User: The target is a DUF302 domain-containing protein from Cytophagales, and the binder is an 83-residue minibinder.
Target sequence: MSLTTFTNTHVVLTSAKPFTQAIKDIQAEMGRASTEVLGDKLSASKDFAEFEEEMSFLAGRSNFINVGLLNWGKVMSRVPISMKAVLFVIGNPLTARKLLEAGGPAVGLYLPTKIYVYEDTDGVTKVTYDQLSPVMAQYDNPQLATVAAAIDKALANLADKAAN
Starting binder: SVLEKELEKAKRKLRIFTEGLIELVENFEREGPASIAKIIGEDLDFTDEDLTEYFLDQVEYITEEIIKIIERIIELEEEVAAQ

Predicted starting complex, target first:
């Protein structure tokens, strides 16, 4: 067993938008496909190049695919607790390939990434995520750092579309 | 050659985007907003108006991408012919 600790960067954007508008705006930037659907497309593709173009089509303008979603508001309503919160699990196999090539299989723990939209206790919409670069920095790998920085920029842009 | 491989890649992309757009439009014609709900899920409580807005936005985006791909193919064909 080995244990490491590292510093992370937690980004929070405060939005003037209603929660429902932020949700609409972030979903418009992405395609959505379960990991099962992505696996089916991989198996059906003639080669990896065809798969790459199918992923490009599916990802939309953000280059992120929403591969999973947890509506915590729906979960908490069964307690019952009134809450507005949606976790978007997002990624792109093409970007994951670059990270795995550069950093090896260990980096797969952090793929896909996440972006979270919720309404705080004052009714204010928040858009939040953790940057990938600080996590990848633990591997001390320049190529990995370059790809992770590009993903951070894309995350920042997507969060901005949601919040503003 | 490198140009010929780039041309084949661009033509493949055009086929994928064109077929994807046709499928999106045909499903919406057949099922309306429900076709979009099947794609992005019902777990976000989108209204039919929201789903229709998403559809129109996607048609616009995909159409713009197809035009860019066609322009790229024209450029590559001219370069291949010139080599």
């Amino acid at each position: 067993m080995s244990l490491t600790t590292f510093t992370n960067t937690h980004v929070v954007l405060t939005s003037a938008k209603p929660f429902t508008q932020a949700i609409k705006d972030i979903q418009a930037e992405m395609g959505r496909a379960s990991t099962e659907v992505l696996g089916d497309k991989l198996s059906a593709s003639k080669d990896f190049a065809e798969f790459e173009e199918e992923m490009s089509f599916l990802a939309g303008r953000s280059n992120f695919i929403n591969v999973g979603l947890l509506n915590w508001g729906k979960v908490m309503s069964r307690v019952p607790i009134s809450m507005k919160a949606v976790l978007f699990v997002i990624g792109n196999p093409l970007t994951a390939r670059k990270l795995l090539e550069a950093g090896g299989p260990a980096v797969g723990l952090y793929l896909p990434t996440k972006i979270y939209v919720y309404e705080d206790t004052d009714g204010v919409t928040k858009v939040t995520y953790d940057q990938l670069s600080p996590v990848m920095a633990q591997y001390d790998n320049p190529q990995l750092a370059t790809v992770a920085a590009a993903i951070d920029k894309a995350l920042a842009n997507l969060a901005d579309k949601a919040a503003n | 050659s490198v140009l010929e491989k780039e041309l084949e890649k661009a033509k493949r992309k055009l086929r994928i985007f064109t077929e994807g757009l046709i499928e999106l439009v045909e499903n919406f014609e057949r099922e309306g907003p429900a076709s979009i709900a099947k794609i992005i899920g019902e777990d976000l409580d989108f209204t039919d108006e929201d789903l229709t807005e998403y559809f129109l936005d996607q048609v616009e985006y995909i159409t713009e991408e197809i035009i860019k791909i066609i322009e790229r193919i024209i450029e590559l064909e001219e370069e291949v012919a010139a080599q």
The structures and binding effects discussed here are all computed estimates, which only experiments could confirm.
First, L21I/E53D. In helix 1, the binder's Leu21 grazes the target's Phe57; in helix 3, the binder's Glu53 forms a salt bridge with the target's Lys24. Does this double mutant cost us anything in predicted binding?

Advisor: No real cost; predicted binding holds, and the start remains the best design so far. Ile21 still grazes Phe57, while Asp53 has no steady contact. Asp is one carbon shorter than Glu, which may be why it loses Lys24. The binder's Asp50 still pairs with that lysine.

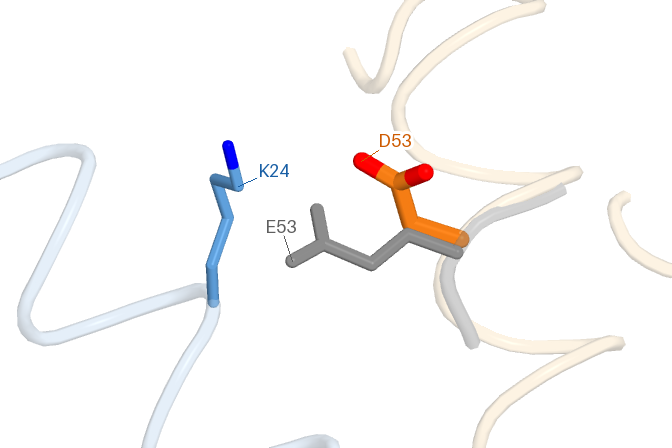
E53D in the binder, with the old side chain in gray, the new one in orange and the target's Lys24 in blue. Each close-up shows one of several predicted models, with close polar atoms joined by dashes; the text counts only contacts that most of the models share.

User: Next, G41L. Gly41 sits in the loop after helix 2 and makes only slight contact with the target's Arg32. Compared with the best design so far, does this mutant improve predicted binding?

Advisor: No, predicted binding declines sharply, so the mutation is dropped. Leu41 does pack on the target's Arg32 and Leu69, but polar contacts vanish elsewhere: Glu42's backbone hydrogen bond to Lys74, Asp43's salt bridge with Arg32 and Glu53's with Lys24. A bulky side chain where there was none probably disturbs the loop.

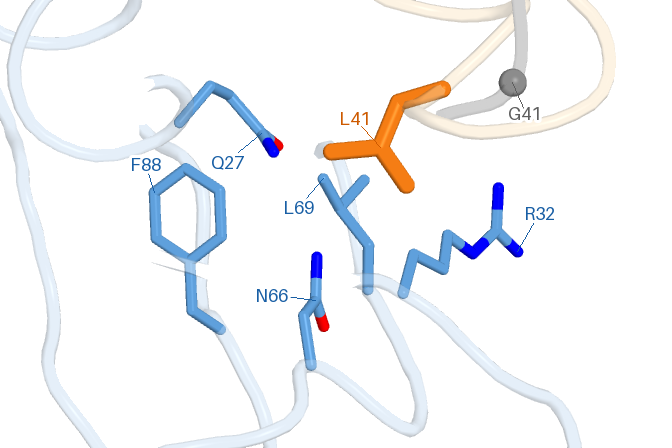
G41L in the binder, beside the target's Gln27, Arg32, Asn66, Leu69 and Phe88.

User: What about F46W? Phe46, in the same loop, packs against the target's Ile23, Lys24 and Gln27. Is the mutant predicted to bind more tightly or more loosely than the best design so far?

Advisor: Neither; it is expected to bind about as well, and the start stays in place. Trp46 keeps Lys24 and Gln27 but leaves Ile23, and the binder's Asp43 loses its salt bridge with Arg32. One large aromatic ring seems able to stand in for another here.

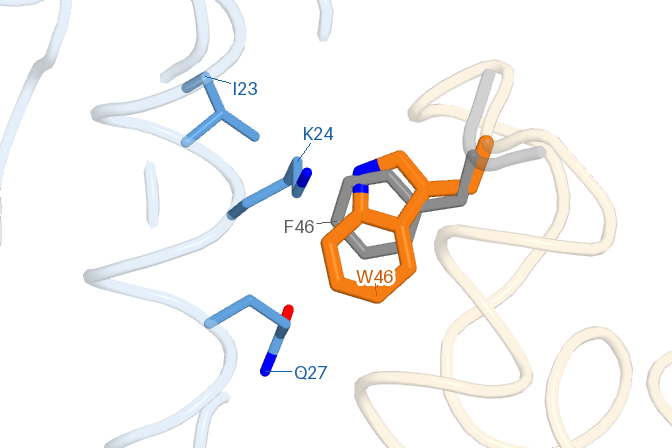
F46W in the binder, facing the target's Ile23, Lys24 and Gln27.

User: Now I40Y/L44D. Ile40, in helix 2, packs on the target's Gln27 and makes a backbone hydrogen bond to Arg32. Leu44, in the loop, nestles among Ile23, Gln27, Leu69 and Val86. Does the change cost any predicted binding?

Advisor: Yes, some predicted binding is lost, and neither mutation is kept. Tyr40 reaches the target's Arg32, Asn66 and Leu69, with a hydrogen bond to Asn66. Asp44 forms a salt bridge with Lys74, but Asp45 loses its own to that lysine. An acid is probably a poor replacement for Leu on a largely nonpolar surface, though the pair can't be separated.

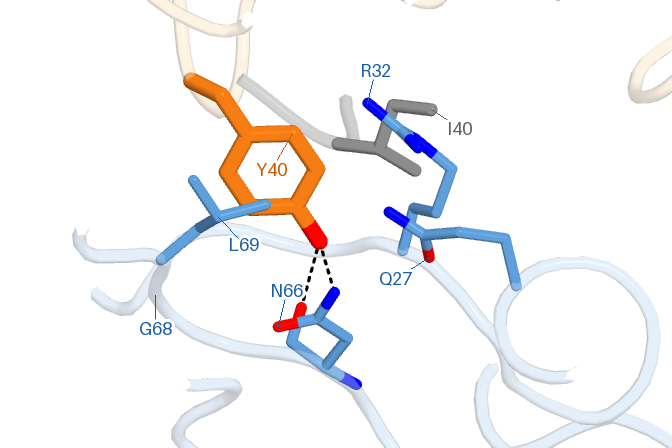
I40Y in the binder, near the target's Gln27, Arg32, Asn66, Gly68 and Leu69.

User: Consider K13R. Lys13, in helix 1, packs on the target's Glu53. Does this mutant improve predicted binding over the best design so far?

Advisor: Yes, predicted binding improves, and K13R is carried forward. Arg13 still packs on Glu53, and adds a salt bridge with it and a hydrogen bond to Ser56. Arg keeps the positive charge but has more hydrogen-bonding groups than Lys, which likely helps.

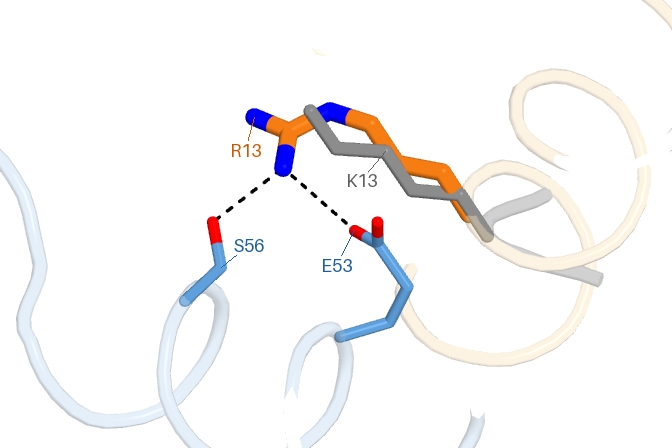
K13R in the binder, next to the target's Glu53 and Ser56.

User: On that new background, take R15E/F17P/I40T. In helix 1, Arg15 has a salt bridge with the target's Glu50 and Phe17 packs on Ser56 and Phe57. Ile40 makes the contacts described before. Is this mutant predicted to bind more tightly or more loosely?

Advisor: Much more loosely, so the K13R design stands. Glu15 has no steady contact, Pro17 keeps only Phe57, and Thr40 retains both of Ile40's contacts. Arg13 also loses its hydrogen bond to Ser56. A negative charge facing the target's acidic Glu50 is a likely problem, but the three mutations can't be told apart.

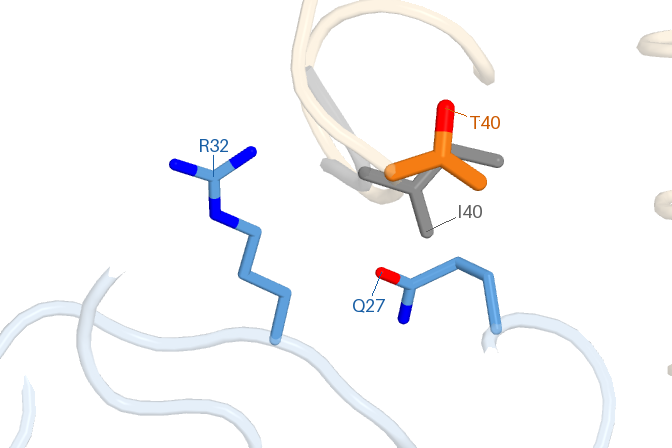
I40T in the binder, by the target's Gln27 and Arg32.

User: Then L44F alone. In the best design so far, Leu44 packs on the target's Ile23, Leu69 and Val86. Does the mutation cost us anything in predicted binding?

Advisor: Yes, a great deal, and Leu44 stays. Phe44 touches the same three residues. Around it, the binder's Asp43 swaps its salt bridge from Arg32 to Lys74, and Ile40's backbone hydrogen bond moves from Arg32 to Gln27. These contacts don't clearly explain so large a drop.

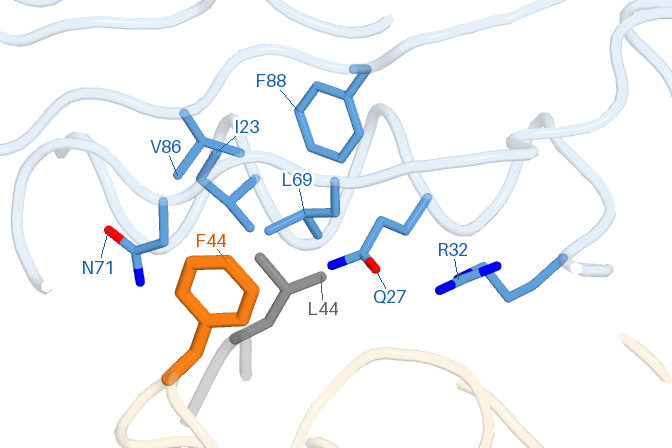
L44F in the binder, among the target's Ile23, Gln27, Arg32, Leu69, Asn71, Val86 and Phe88.

User: Next is R15Y/Q58E. Arg15 holds its salt bridge with the target's Glu50; Gln58, in helix 3, only brushes Ala28 and Arg61. Does this mutant improve predicted binding?

Advisor: No, it is predicted to be far weaker and goes no further. Neither Tyr15 nor Glu58 finds a steady contact, and the binder's Asp57 loses its salt bridge with Arg61. Tyr has no positive charge to offer Glu50, a plausible part of the loss, although Q58E may contribute.

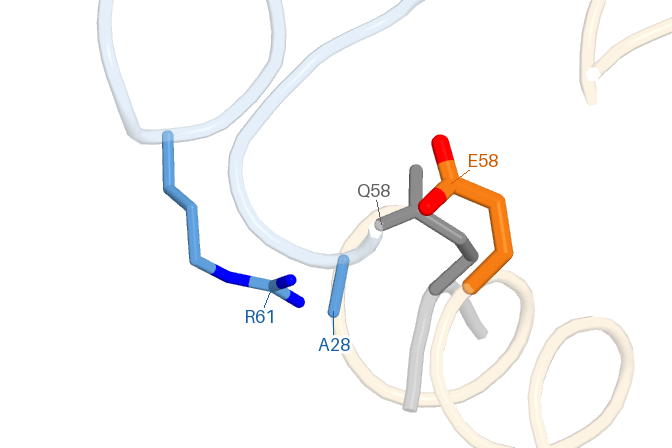
Q58E in the binder, near the target's Ala28 and Arg61.

User: How about R13K/I39Q/L44D? Arg13 has its salt bridge with the target's Glu53 and hydrogen bond to Ser56, Ile39 in helix 2 grazes Arg32, and Leu44 packs on Ile23, Leu69 and Val86. Is tighter or looser binding predicted?

Advisor: Far looser, so the best design is unchanged. Lys13 merely packs on Glu53, Gln39 now packs on Arg32, and Asp44 just grazes Lys74. The loop's backbone hydrogen bond from Asp43 to Asn71 also goes. Losing Leu44's nonpolar contacts probably hurts, but the mutations come as a set.

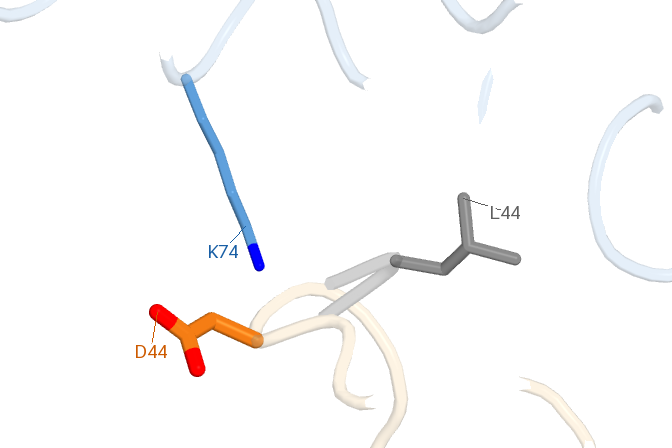
L44D in the binder, with the target's Lys74.

User: Now D57T. Asp57, in helix 3, forms a salt bridge with the target's Arg61. Does replacing it cost any predicted binding?

Advisor: No clear cost; predicted binding is on a par, and Asp57 is retained. Thr57 only brushes Ala28 and Arg61, while Leu44 picks up Gln27. The uncharged Thr can't form the salt bridge, which suggests that this bridge adds little.

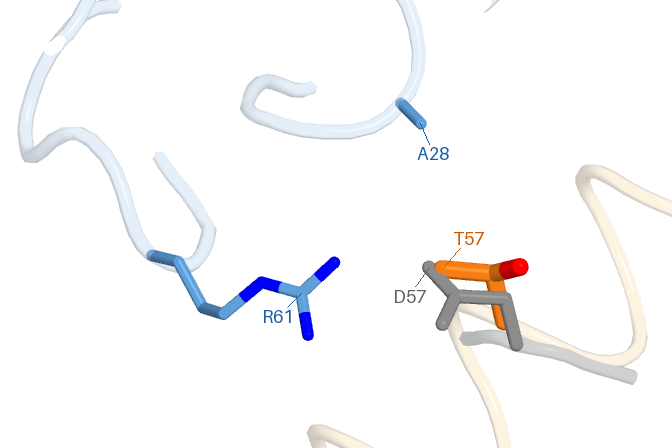
D57T in the binder, beside the target's Ala28 and Arg61.

User: Take R12I/F46Y/I73V. Arg12, in helix 1, packs on the target's Ala49 and Glu53; Phe46 packs on Ile23, Lys24 and Gln27; Ile73, in helix 3, has no steady contact. Does this mutant improve predicted binding?

Advisor: Yes, an improvement is predicted, and all three mutations are carried forward. Yet the contacts are no richer: Ile12 keeps Glu53 only, Tyr46 keeps Ile23 and Lys24, and Val73 still touches nothing steadily. The contacts don't explain the gain or show which mutation brings it.

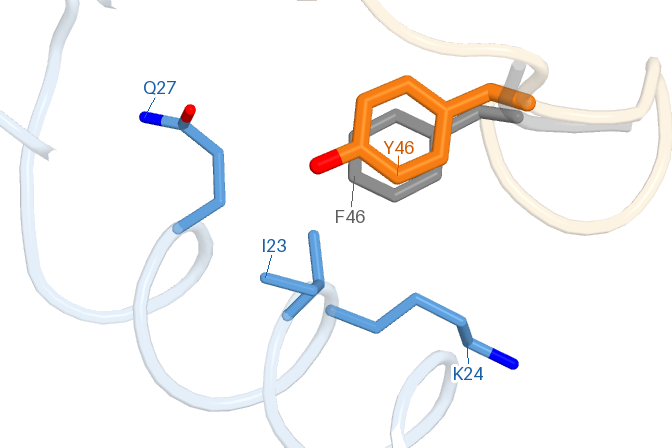
F46Y in the binder, facing the target's Ile23, Lys24 and Gln27.

User: From there, F17I/I39W. Phe17 packs on the target's Ser56 and Phe57, and Ile39 grazes Arg32. Is the mutant predicted to bind more tightly or more loosely than the best design so far?

Advisor: Much more loosely, so both are dropped. Trp39 gains packing on Gly31 and Arg32 plus a hydrogen bond to Arg32's backbone. Ile17, however, keeps only Phe57, and Arg13 loses its hydrogen bond to Ser56. Ile is smaller than Phe and has no aromatic ring, which may weaken this patch.

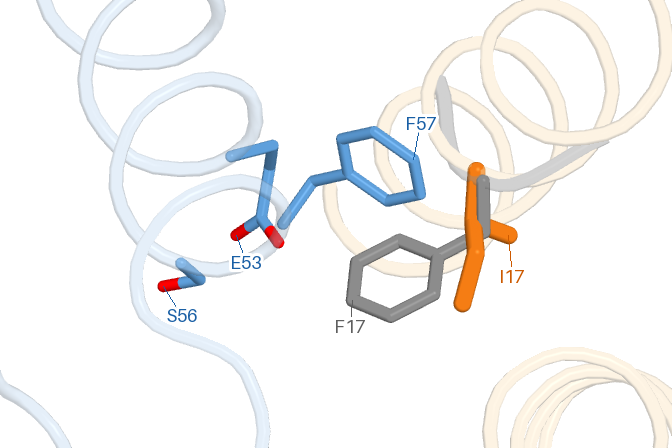
F17I in the binder, by the target's Glu53, Ser56 and Phe57.

User: And I16V/D50E/Y54S? Ile16, in helix 1, packs on the target's Glu53 and Glu54. In helix 3, Asp50 packs on and salt-bridges Lys24, while Tyr54 packs on Gln27 and Ala28 and hydrogen-bonds to Met30's backbone. Does this cost predicted binding?

Advisor: Yes, heavily, and the previous best stands. Val16 and Glu50 reproduce the old contacts, but Ser54 has no steady contact at all. Ser is far smaller than Tyr, so the emptied space is the likeliest culprit, though no single mutation is isolated.

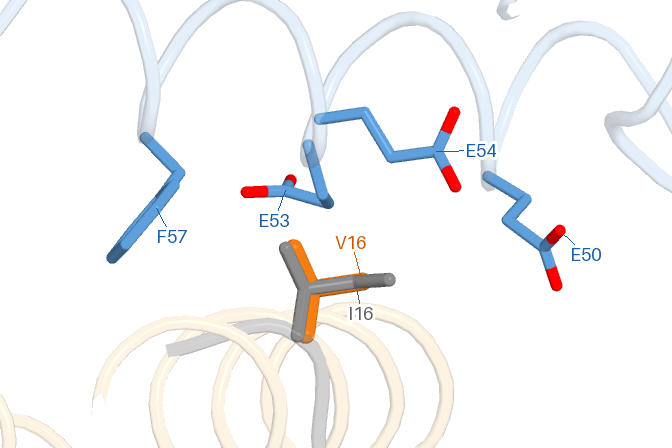
I16V in the binder, near the target's Glu50, Glu53, Glu54 and Phe57.

User: Try F17Q/D57L, which replaces Phe17, on the target's Ser56 and Phe57, and Asp57, paired with Arg61. Does predicted binding improve?

Advisor: No, it falls steeply, and neither mutation is kept. Gln17 holds on to Phe57 alone, and Leu57 just grazes Ala28. Arg13's hydrogen bond to Ser56 and Tyr61's to Gly60's backbone both disappear. A polar side chain probably suits Phe57 less well than an aromatic one, but D57L may also matter.

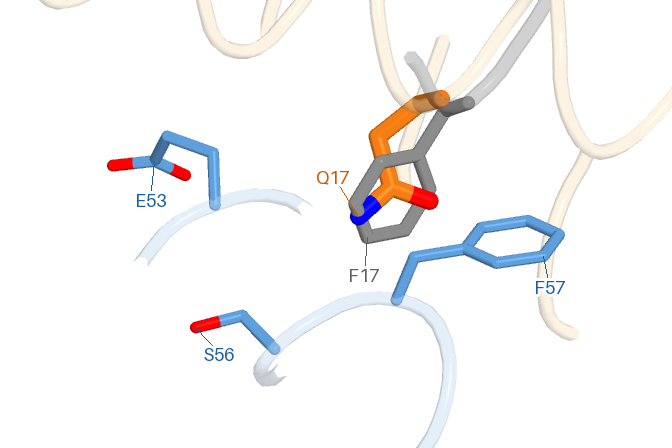
F17Q in the binder, beside the target's Glu53, Ser56 and Phe57.

User: What of K9Q/L44Y? Lys9, in helix 1, only grazes the target's Glu52 and Glu53, and Leu44 currently packs on Leu69 alone. Is tighter or looser binding predicted?

Advisor: Tighter than the best design so far, so both mutations are adopted. Gln9 hydrogen-bonds to Glu53 and to Ala49's backbone, and Tyr44 packs on Ile23, Leu69 and Val86. Asp43 loses its salt bridge with Arg32, but Glu42 gains a backbone hydrogen bond there. The new polar and nonpolar contacts plausibly help together; their shares are unknown.

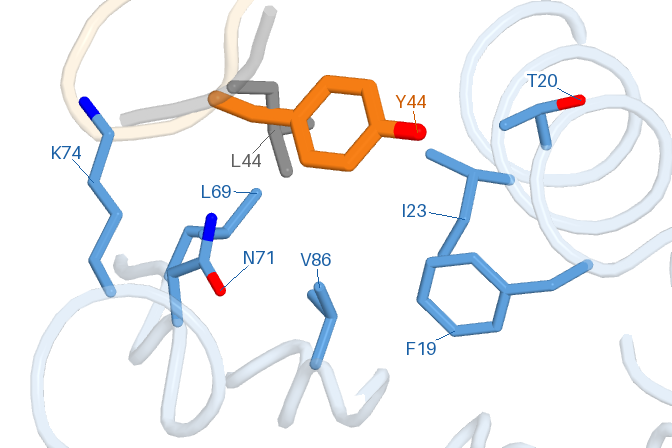
L44Y in the binder, among the target's Phe19, Thr20, Ile23, Leu69, Asn71, Lys74 and Val86.

User: Which design finishes on top, and what does it carry?

Advisor: This last mutant is the overall best, with predicted binding far stronger than the start's. It carries K9Q, R12I, K13R, L44Y, F46Y and I73V.
Final binder: SVLEKELEQAKIRLRIFTEGLIELVENFEREGPASIAKIIGEDYDYTDEDLTEYFLDQVEYITEEIIKIIERVIELEEEVAAQ

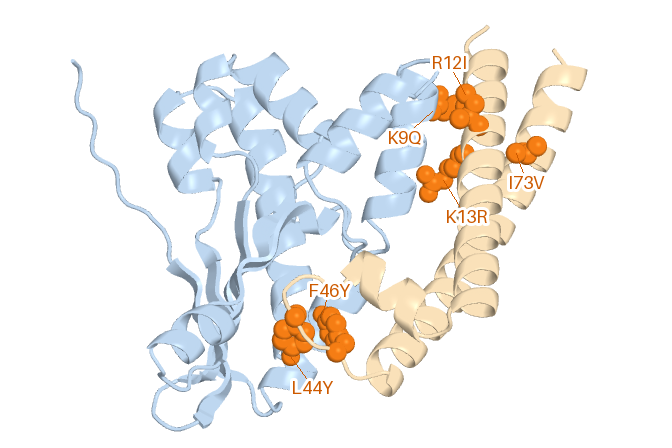
The whole final complex, with the target in pale blue, the binder in pale orange and the side chains that differ from the start as orange spheres.

User: So what does this target want from a binder?

Advisor: The predictions favor a helix 1 that suits the target's acidic stretch. Arg13 has the clearest support, since K13R gains on its own. Arg15 pairs with Glu50, and both mutants that remove it fare badly, though always alongside other mutations. Gln9 and Ile12 arrive in improving sets, so their own worth is unproven. Position 17 appears to want Phe: Pro, Ile and Gln all appear in much weaker mutants.

In the loop, position 46 accepts large aromatics. Position 44 is fussier: Tyr comes with a gain, Phe alone does badly, and Asp appears only in weaker sets, so nonpolar contact there isn't enough by itself. Gly41 is best left small.

In helix 3, Tyr54 looks worth keeping for its packing and hydrogen bond, and Asp50 for its pairing with Lys24. Glu53 and Asp57 seem more forgiving, as E53D (made with L21I) and D57T change little, but D57L sits in a poor mutant.

What to avoid, then, is bulk at 41, an acid at 44, and the loss of positive charge at 15 or of the aromatic ring at 17. The last three rest partly or wholly on combined mutations, so they are leanings rather than rules.